# Mutating a nanobody against a DUF4258 protein

The target is a DUF4258 domain-containing protein from Chloroflexota.

Target sequence: MSLRDIQERIQTNNYCLTRHALEECRARQIRLQDVKDAVSNGKVIETHVDDWGFDCFLVAGERFKGDVIHVACKIVEDVLQINMVYYPHPHLWEIDRKRKKR

Starting nanobody, numbered sequentially along the chain: QVQLQESGGGLVQPGGSLRLSCAASGFTSSRWLVGWFRQAPGKEREFVAASFLGGDSTNYADSVKGRFTISTDNAKNTVYLQMNSLNSGDTAVYYCAAKKVNLGLYADDDDTAYWGQGTQVTVSS

A model of the two together, with the target as the first chain:
């Protein structure tokens, strides 16, 4: 349902980026094709529901081997809206997950 | 200039039905997401249902799925909420809400929402 729907919008060019997402990509020299590649090979690692009931997804994928980015997105009326693109901070995620499992 | 006015609230018995209406005006040529939220005394306002004006995409809160149906009449700029199988947990002030949605080349970051004044729904046990 969710990942396949997201990847289909990427494959058919049925997506947009918010101004904030574009600015983050520019600041980190992440090309639009990099975002598309990461979504195409990625997986959903988090899901939440926004204030208007849309399912929001965090996709983790690679721009190229070993270079993981996170893509926050949702589907709004058949368009994939990309809201945020960033490099995950390895220290923060590792520590949080290890502490919670203990 | 966007104006929203709810109607159709009232007192209903558990298991009963109500239909809320929201008359809207002042919409520009943009795409509009319209919906319903509710607030019970002492609680935060919560999402109930949303739809695109003139579209078929709908979202529902889990607590109302299968019982409530949102619909729109694009020609009349009117949003409806059909509420069936009501229970005491549905007692609240129901608000109609709308926001612009830009899905073109660059999505709009404008999160400004417009709200009606609300209509009371009371489910008495």
């Amino acid at each position: 349902m969710s990942l396949r729907d997201i990847q289909e919008r990427i494959q058919t060019n049925n997506y947009c980026l918010t101004r904030h997402a574009l600015e983050e990509c520019r600041a980190r020299q992440i090309r639009l094709q990099d975002v598309k590649d990461a979504v195409s090979n990625g997986k959903v690692i988090e899901t939440h529901v926004d204030d208007w009931g849309f399912d929001c997804f965090l996709v983790a994928g690679e721009r190229f081997k070993g270079d993981v980015i996170h893509v926050a997105c949702k589907i709004v009326e058949d368009v994939l809206q990309i809201n945020m693109v960033y490099y995950p901070h390895p220290h923060l995620w590792e520590i949080d997950r290890k502490r919670k499992k203990r | 200039q966007v104006q929203l006015q709810e109607s159709g609230g009232g007192l209903v018995q558990p298991g009963g039905s109500l239909r809320l209406s929201c008359a809207a005006s002042g919409f520009t040529s943009s795409r509009w997401l319209v919906g319903w939220f509710r607030q019970a005394p002492g609680k935060e306002r919560e999402f109930v249902a949303a739809s695109f004006l003139g579209g078929d995409s709908t979202n529902y809160a889990d607590s109302v799925k299968g019982r409530f149906t949102i619909s729109t009449d694009n020609a009349k700029n009117t949003v409806y909420l059909q509420m069936n199988s009501l229970n005491s947990g549905d007692t609240a002030v129901y608000y109609c809400a709308a926001k612009k949605v830009n899905l073109g080349l660059y999505a709009d970051d404008d999160d400004t929402a417009y709200w009606g004044q609300g209509t009371q729904v009371t489910v008495s046990s």

All structures and binding changes here are computed predictions, not measurements.

Trial 1. Ala107→Trp alters a binder CDR3 residue that packs against target Thr18 and Gln81 and forms a backbone hydrogen bond with Leu17. The mutation leaves the predicted hold on the target about as it was. Trp107 packs against all three residues, its backbone bond shifts to target Arg19, and binder Asp108 gains a salt bridge to that arginine. The contacts seem rearranged without net benefit, and the starting design remains the template, the best design so far.

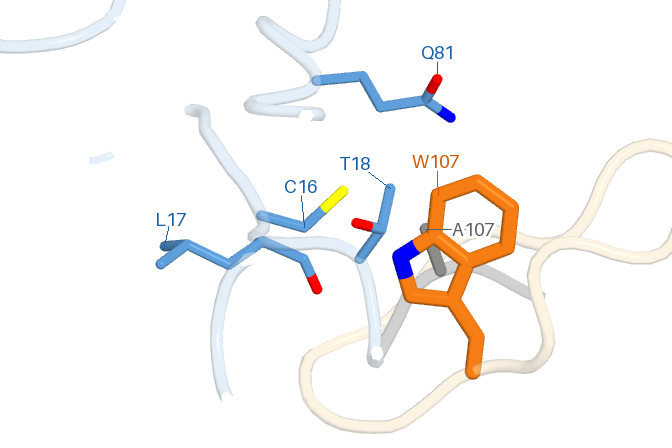
Ala107→Trp near target Cys16, Leu17, Thr18 and Gln81, with the old side chain gray, the new one orange and target residues blue. Throughout, dashed lines are the polar contacts of just the one model drawn; the discussion ignores those that don't recur across predictions.

Trial 2. Leu105→Arg replaces a CDR3 residue with no consistent target contact. It renders the binder more potent at binding in the prediction, and the variant becomes the template. Arg105 only grazes target Cys16 and Leu17, so the contacts do not explain the gain.

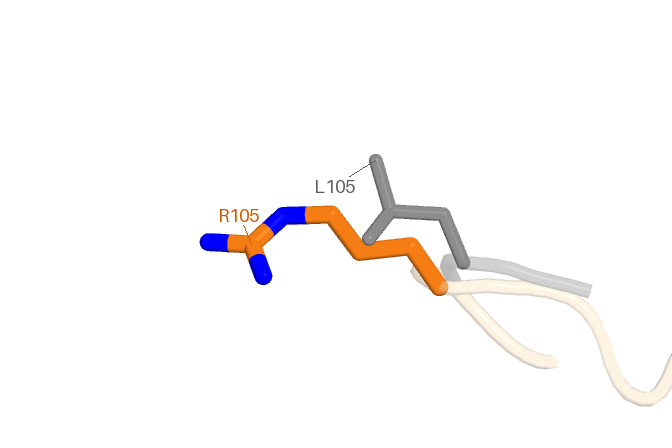
Leu105→Arg, with no target residue near enough to draw.

Trial 3. Gly35→Met, Phe52→Leu and Asn102→Asp come together. Binder Gly35 grazes target Trp52, binder Phe52 packs against target Phe54, Val76 and Glu77, and Asn102 brushes target Gln81. In silico, the set should lower affinity sharply, and it is discarded. No reliable complex is predicted, and the three effects cannot be separated.

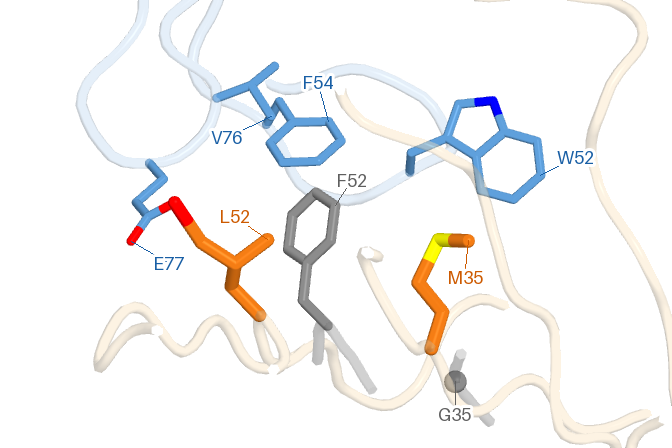
Phe52→Leu and Gly35→Met, with target Trp52, Phe54, Val76 and Glu77.

Trial 4. Gly35→Arg tests the CDR1 glycine beside target Trp52 on its own. Computed binding is far weaker, with no dependable pose, so the glycine stays. There is probably little room for a long side chain here, which would also fit the result with methionine.

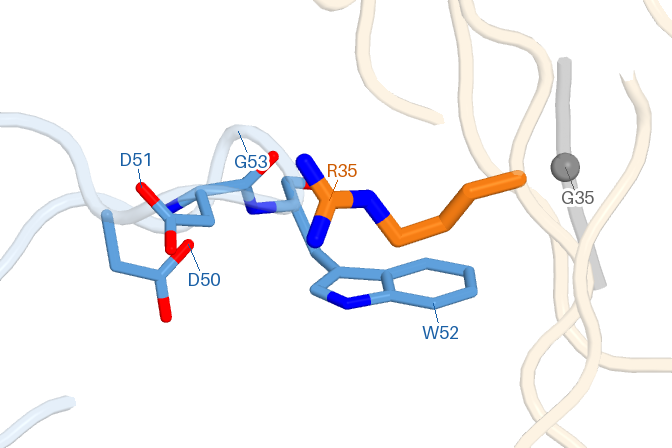
Gly35→Arg laid onto the template's pose, with target Asp50, Asp51, Trp52 and Gly53.

Trial 5. Lys99→Gly, Leu103→Asn and Tyr106→Trp all fall in CDR3. Lys99 packs against target Trp52, Leu103 against Val76 and Val79, and Tyr106 against Leu22. The variant is predicted to be strongly affinity-reducing and is dropped. It cannot be placed confidently on the target. Losing nonpolar surface at 99 and 103 is a plausible cause, as is added bulk at 106.

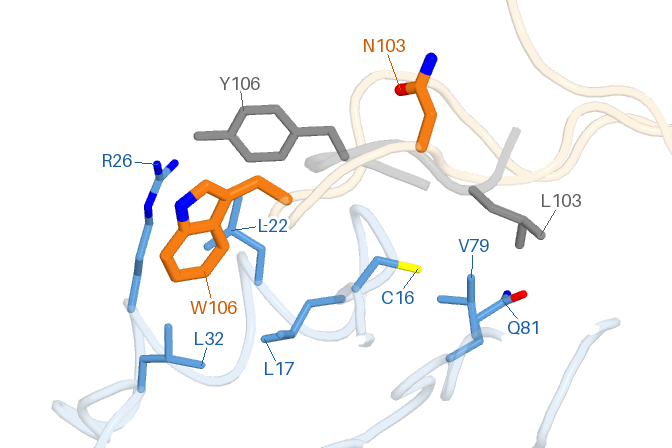
Tyr106→Trp and Leu103→Asn, with target residues including Leu17, Leu22, Val79 and Gln81.

Trial 6. Leu103→Val shortens the side chain lying against target Val76 and Val79. The binder bearing it underperforms the template in the prediction, so leucine is kept. Val103 still meets Val76 but loses Val79, suggesting that this position needs reach as well as hydrophobicity.

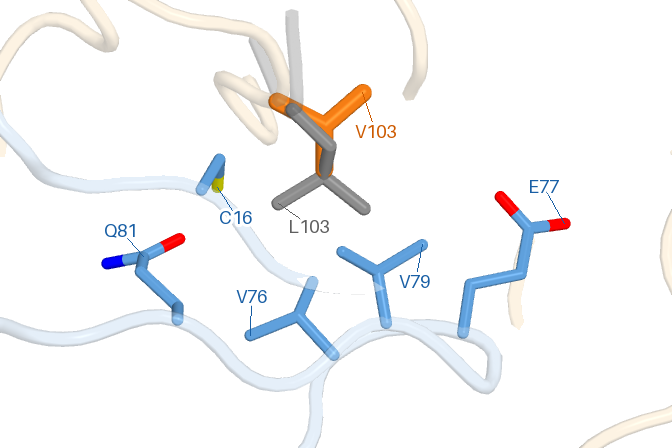
Leu103→Val, with target Cys16, Val76, Glu77, Val79 and Gln81.

Trial 7. Arg31→Asp and Asn102→Lys change a CDR1 residue salt-bridged to target Glu77 and a CDR3 residue that lightly touches Gln81. The pair leaves the predicted hold much looser and is not kept. No trustworthy pose emerges. Aspartate could be repelled by Glu77, but the lysine may contribute too.

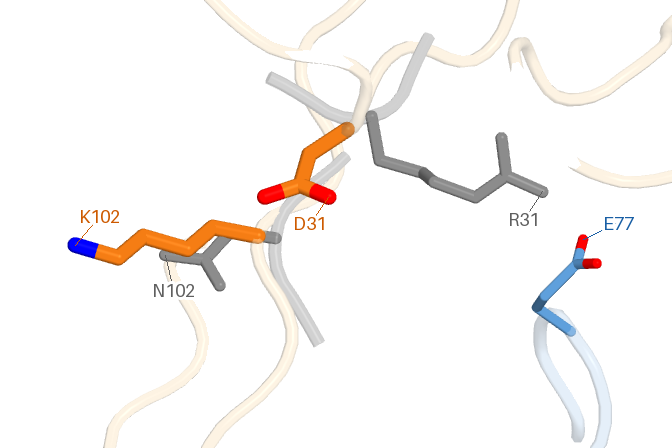
Arg31→Asp and Asn102→Lys, with target Glu77.

Trial 8. Leu33→Phe is paired with Asn59→Phe. Leu33, in CDR1, packs against target Trp52 and Phe54, while Asn59, in CDR2, hydrogen-bonds to the backbone of target Trp52 and Gly53 and packs against Gly53 and Phe54. The mutations render the binder far less potent in the model and are rejected. The binding mode becomes uncertain. A phenyl ring cannot make asparagine's hydrogen bonds, and either ring might crowd the target's aromatic residues.

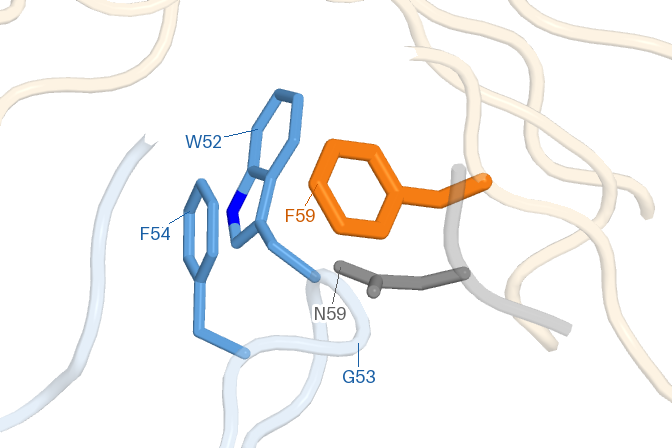
Asn59→Phe, with target Trp52, Gly53 and Phe54.

Trial 9. Ser30→Gly and Phe52→Val alter a CDR1 residue without stable contacts and the CDR2 ring resting on target Phe54, Val76 and Glu77. In silico, they should raise affinity, and both enter the template. Gly30 makes no lasting contact and Val52 packs only against Glu77, but binder Asp56 and Ser57 gain hydrogen bonds to that glutamate. The smaller side chain may let CDR2 settle closer, although the glycine's share is unknown.

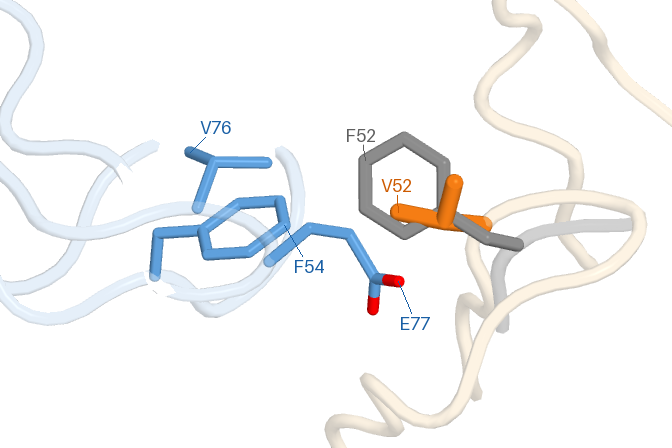
Phe52→Val, with target Phe54, Val76 and Glu77.

Trial 10. Asn102→Ser shortens a residue that brushes target Cys16 and Gln81. Computed binding is weaker, and asparagine stays. Ser102 makes a backbone hydrogen bond to Gln81, and CDR3 gains contacts with target Tyr15, Thr18 and Arg19, while binder Arg105 loses its bond to the backbone of target Asn13. These exchanges do not clearly account for the decline.

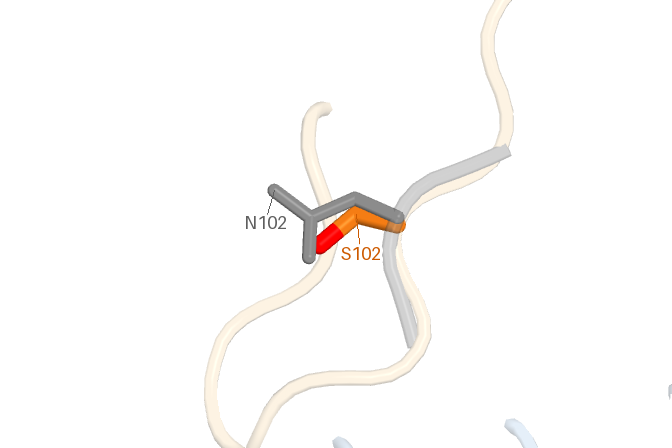
Asn102→Ser, with no target residue within drawing range.

Trial 11. Ala97→Ile and Leu103→Pro replace CDR3 residues that pack against target Trp52 and against Val76 and Val79, respectively. The modelled change is strongly affinity-reducing, so the template stands. There is no reliable pose to inspect. Isoleucine may crowd the tryptophan, while proline lacks leucine's reach and constrains the loop.

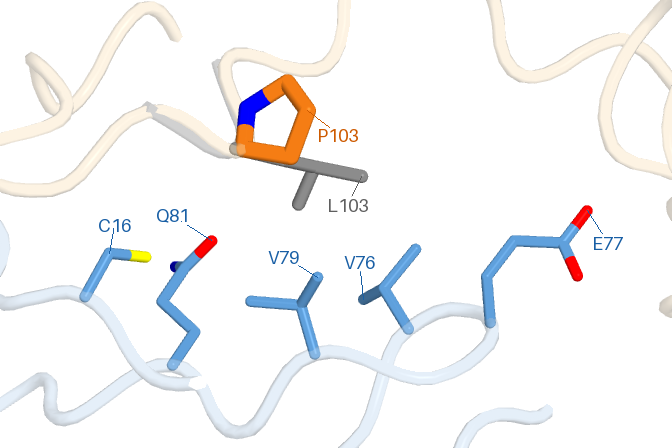
Leu103→Pro, with target Cys16, Val76, Glu77, Val79 and Gln81.

Trial 12. Gly55→Lys is combined with Arg105→Gly. Gly55, in CDR2, grazes target Glu77. In the current template, Arg105 hydrogen-bonds to the backbone of target Asn13 and Tyr15, packs against Tyr15 and pairs its backbone with Leu17. The variant is predicted to underperform the template by a wide margin and is set aside. Lys55 packs against Glu77, but binder Asp56 and Ser57 lose hydrogen bonds to it, and Gly105 only skims target Cys16 and Leu17. Disruption in either loop could be responsible.

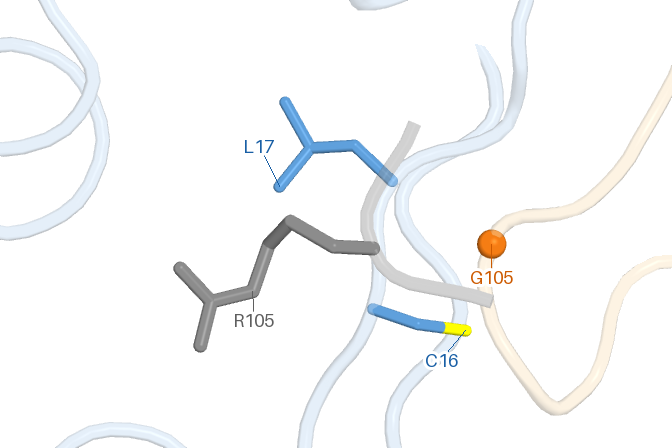
Arg105→Gly, with the template laid onto the new pose and target Cys16 and Leu17 drawn.

Trial 13. Leu33→Tyr and Asp109→Asn change residues that pack against target Trp52 and Phe54 and against Thr18, respectively. They leave the modelled hold far looser and are discarded. Tyr33 adds a contact with target Val76, Asn109 shifts to Arg19, and some packing appears elsewhere. However, binder Ser57, Asn59 and Arg105 each lose a hydrogen bond to the target backbone. The larger ring may displace its neighbours, though the lost charge at 109 could also matter.

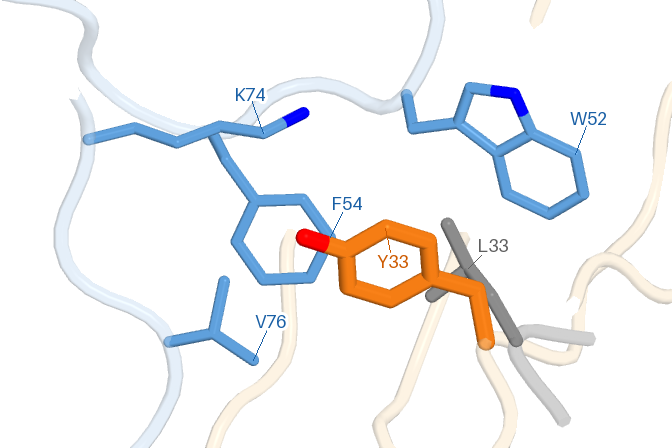
Leu33→Tyr, with target Trp52, Phe54, Lys74 and Val76.

Trial 14. Ser57→Arg, Gly104→Arg and Ala113→Val are made together. Ser57 packs against and hydrogen-bonds to target Glu77, Gly104 grazes Cys16, and Ala113 grazes Trp52. The set renders the binder more potent in the prediction, and all three are carried forward. Arg57 keeps a backbone bond to Glu77 and forms a salt bridge with target Asp78, despite lying near the like-charged target Arg9. Val113 packs against Trp52, binder Phe47 gains contact with target Asp51, and Arg104 remains peripheral. Charge pairing and fuller packing are both plausible contributors.

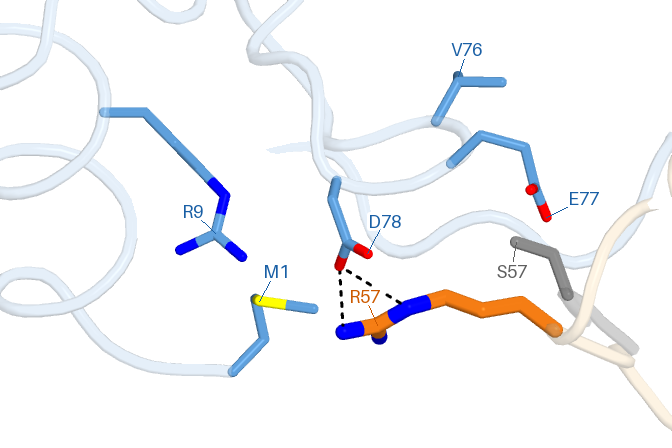
Ser57→Arg, with target Met1, Arg9, Val76, Glu77 and Asp78.

Trial 15. Ala50→Ile enlarges a CDR2 residue in faint contact with target Trp52. In silico, it should lower affinity greatly, and alanine is retained. No convincing complex forms. As with Gly35, a small residue probably leaves space that the target's tryptophan needs.

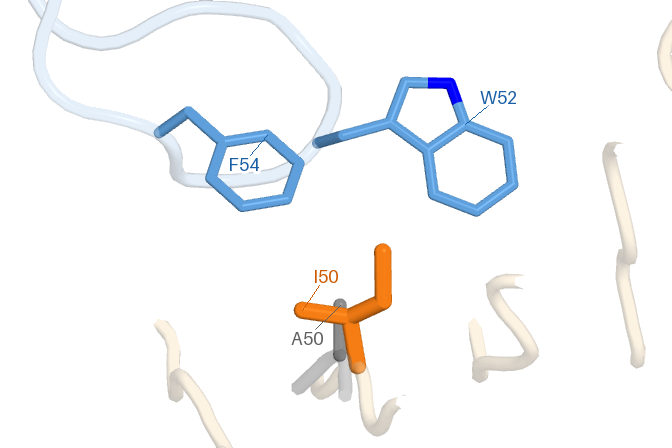
Ala50→Ile, with target Trp52 and Phe54.

Trial 16. Val52→Phe and Arg105→Leu restore two starting residues. Val52 packs against target Glu77, and Arg105 engages Asn13, Tyr15 and Leu17. Computed binding is much weaker, so neither reversal is kept. Binder Phe52 regains target Phe54 and Val76, but Asp56 and Arg57 lose their backbone bonds to Glu77, and Phe47 loses target Asp51. Leu105 packs against Tyr15 and Cys16 and keeps the Leu17 bond, but cannot make arginine's side-chain hydrogen bonds. The result fits trials 2 and 9 without apportioning the loss.

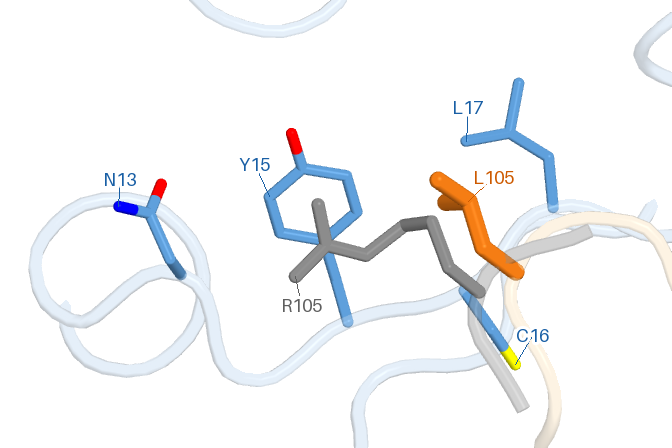
Arg105→Leu, with target Asn13, Tyr15, Cys16 and Leu17.

Trial 17. Asp110→Ser removes a charge from a CDR3 residue with no consistent target contact. The change is predicted to be affinity-enhancing and gives a new template. Ser110 has no steady contact either, but binder Asn102 now packs against target Cys16 and hydrogen-bonds to the Leu17 backbone, while Arg105 loses its own Leu17 bond. Arg57 also packs against Glu77. The benefit seems indirect, perhaps through a change in loop shape.

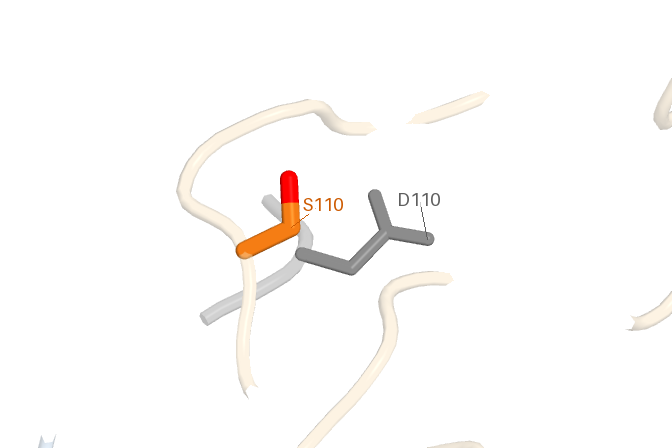
Asp110→Ser, with no target residue close enough to show.

Trial 18. Gly55→Arg, Arg57→Ser and Ala107→Ser come together. Gly55 grazes target Glu77, Arg57 engages Glu77 and Asp78, and Ala107 now packs against Arg19. The binder bearing them is predicted to fall far short of the template and is dropped. Arg55 and binder Arg31 form salt bridges with Glu77, and Ser107 hydrogen-bonds to the backbone of target Leu17 and Arg19. Yet the Asp78 salt bridge disappears, along with the backbone bonds from positions 56 and 57 to Glu77 and Asn102's contacts with Cys16 and Leu17. The new contacts apparently do not compensate.

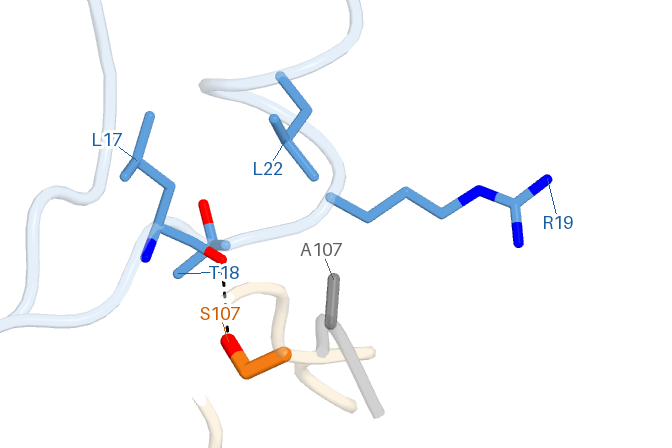
Ala107→Ser, with target Leu17, Thr18, Arg19 and Leu22.

Trial 19. Leu33→Trp, Leu103→Ser and Asp109→Gly are combined. Leu33 packs against target Trp52 and Phe54, Leu103 against Val76 and Glu77, and Asp109 touches Thr18 and hydrogen-bonds to the Arg19 backbone. The mutations leave the predicted hold much looser and are rejected. No pose can be trusted. Crowding at 33 or lost contacts at 103 and 109 could each explain this.

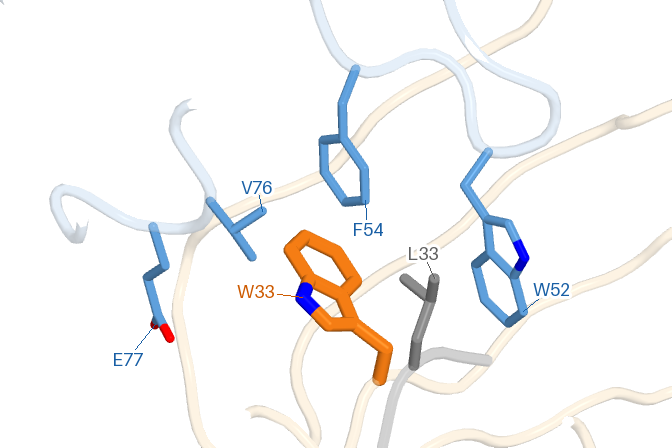
Leu33→Trp, with target Trp52, Phe54, Val76 and Glu77.

The best design overall comes from trial 17 and carries Ser30→Gly, Phe52→Val, Ser57→Arg, Gly104→Arg, Leu105→Arg, Asp110→Ser and Ala113→Val. Its interface is confidently modelled, and it is predicted to bind far better than the starting nanobody.

Final sequence: QVQLQESGGGLVQPGGSLRLSCAASGFTSGRWLVGWFRQAPGKEREFVAASVLGGDRTNYADSVKGRFTISTDNAKNTVYLQMNSLNSGDTAVYYCAAKKVNLRRYADDSDTVYWGQGTQVTVSS

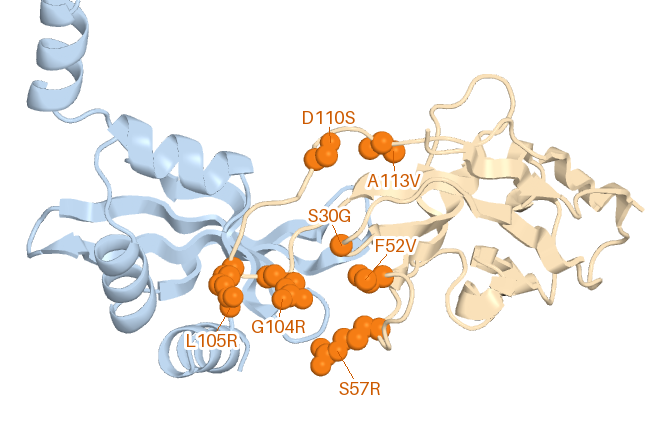
The final complex, with the target pale blue, the binder pale orange and side chains that differ from the start as orange spheres.

The predictions favor a binder that encloses target Trp52 without crowding it. Binder Leu33, Ala97, Lys99, Val113 and framework Phe37 and Phe47 supply nonpolar surface, Asn59 hydrogen-bonds to the target backbone, and Gly35 and Ala50 stay small. At target Glu77 and Asp78, they favor a compact Val52, backbone hydrogen bonds from positions 56 and 57, and a positive side chain at 57.

In CDR3, the predictions favor leucine's reach at 103 against target Val76, and asparagine at 102 beside Cys16, Leu17 and Gln81. Binder Ala107 and Asp109 cover target Thr18 and Arg19. Arginine at 105 and serine at 110 are also preferred, although neither makes a firm contact in the final complex.

They disfavor bulk at binder positions 35 and 50 and shorter side chains at 102 and 103. Aromatic residues at 33 and long basic ones at 55 also look unpromising, though these were tested only alongside other mutations. Extra packing or salt bridges are not favored when they come at the cost of existing backbone hydrogen bonds.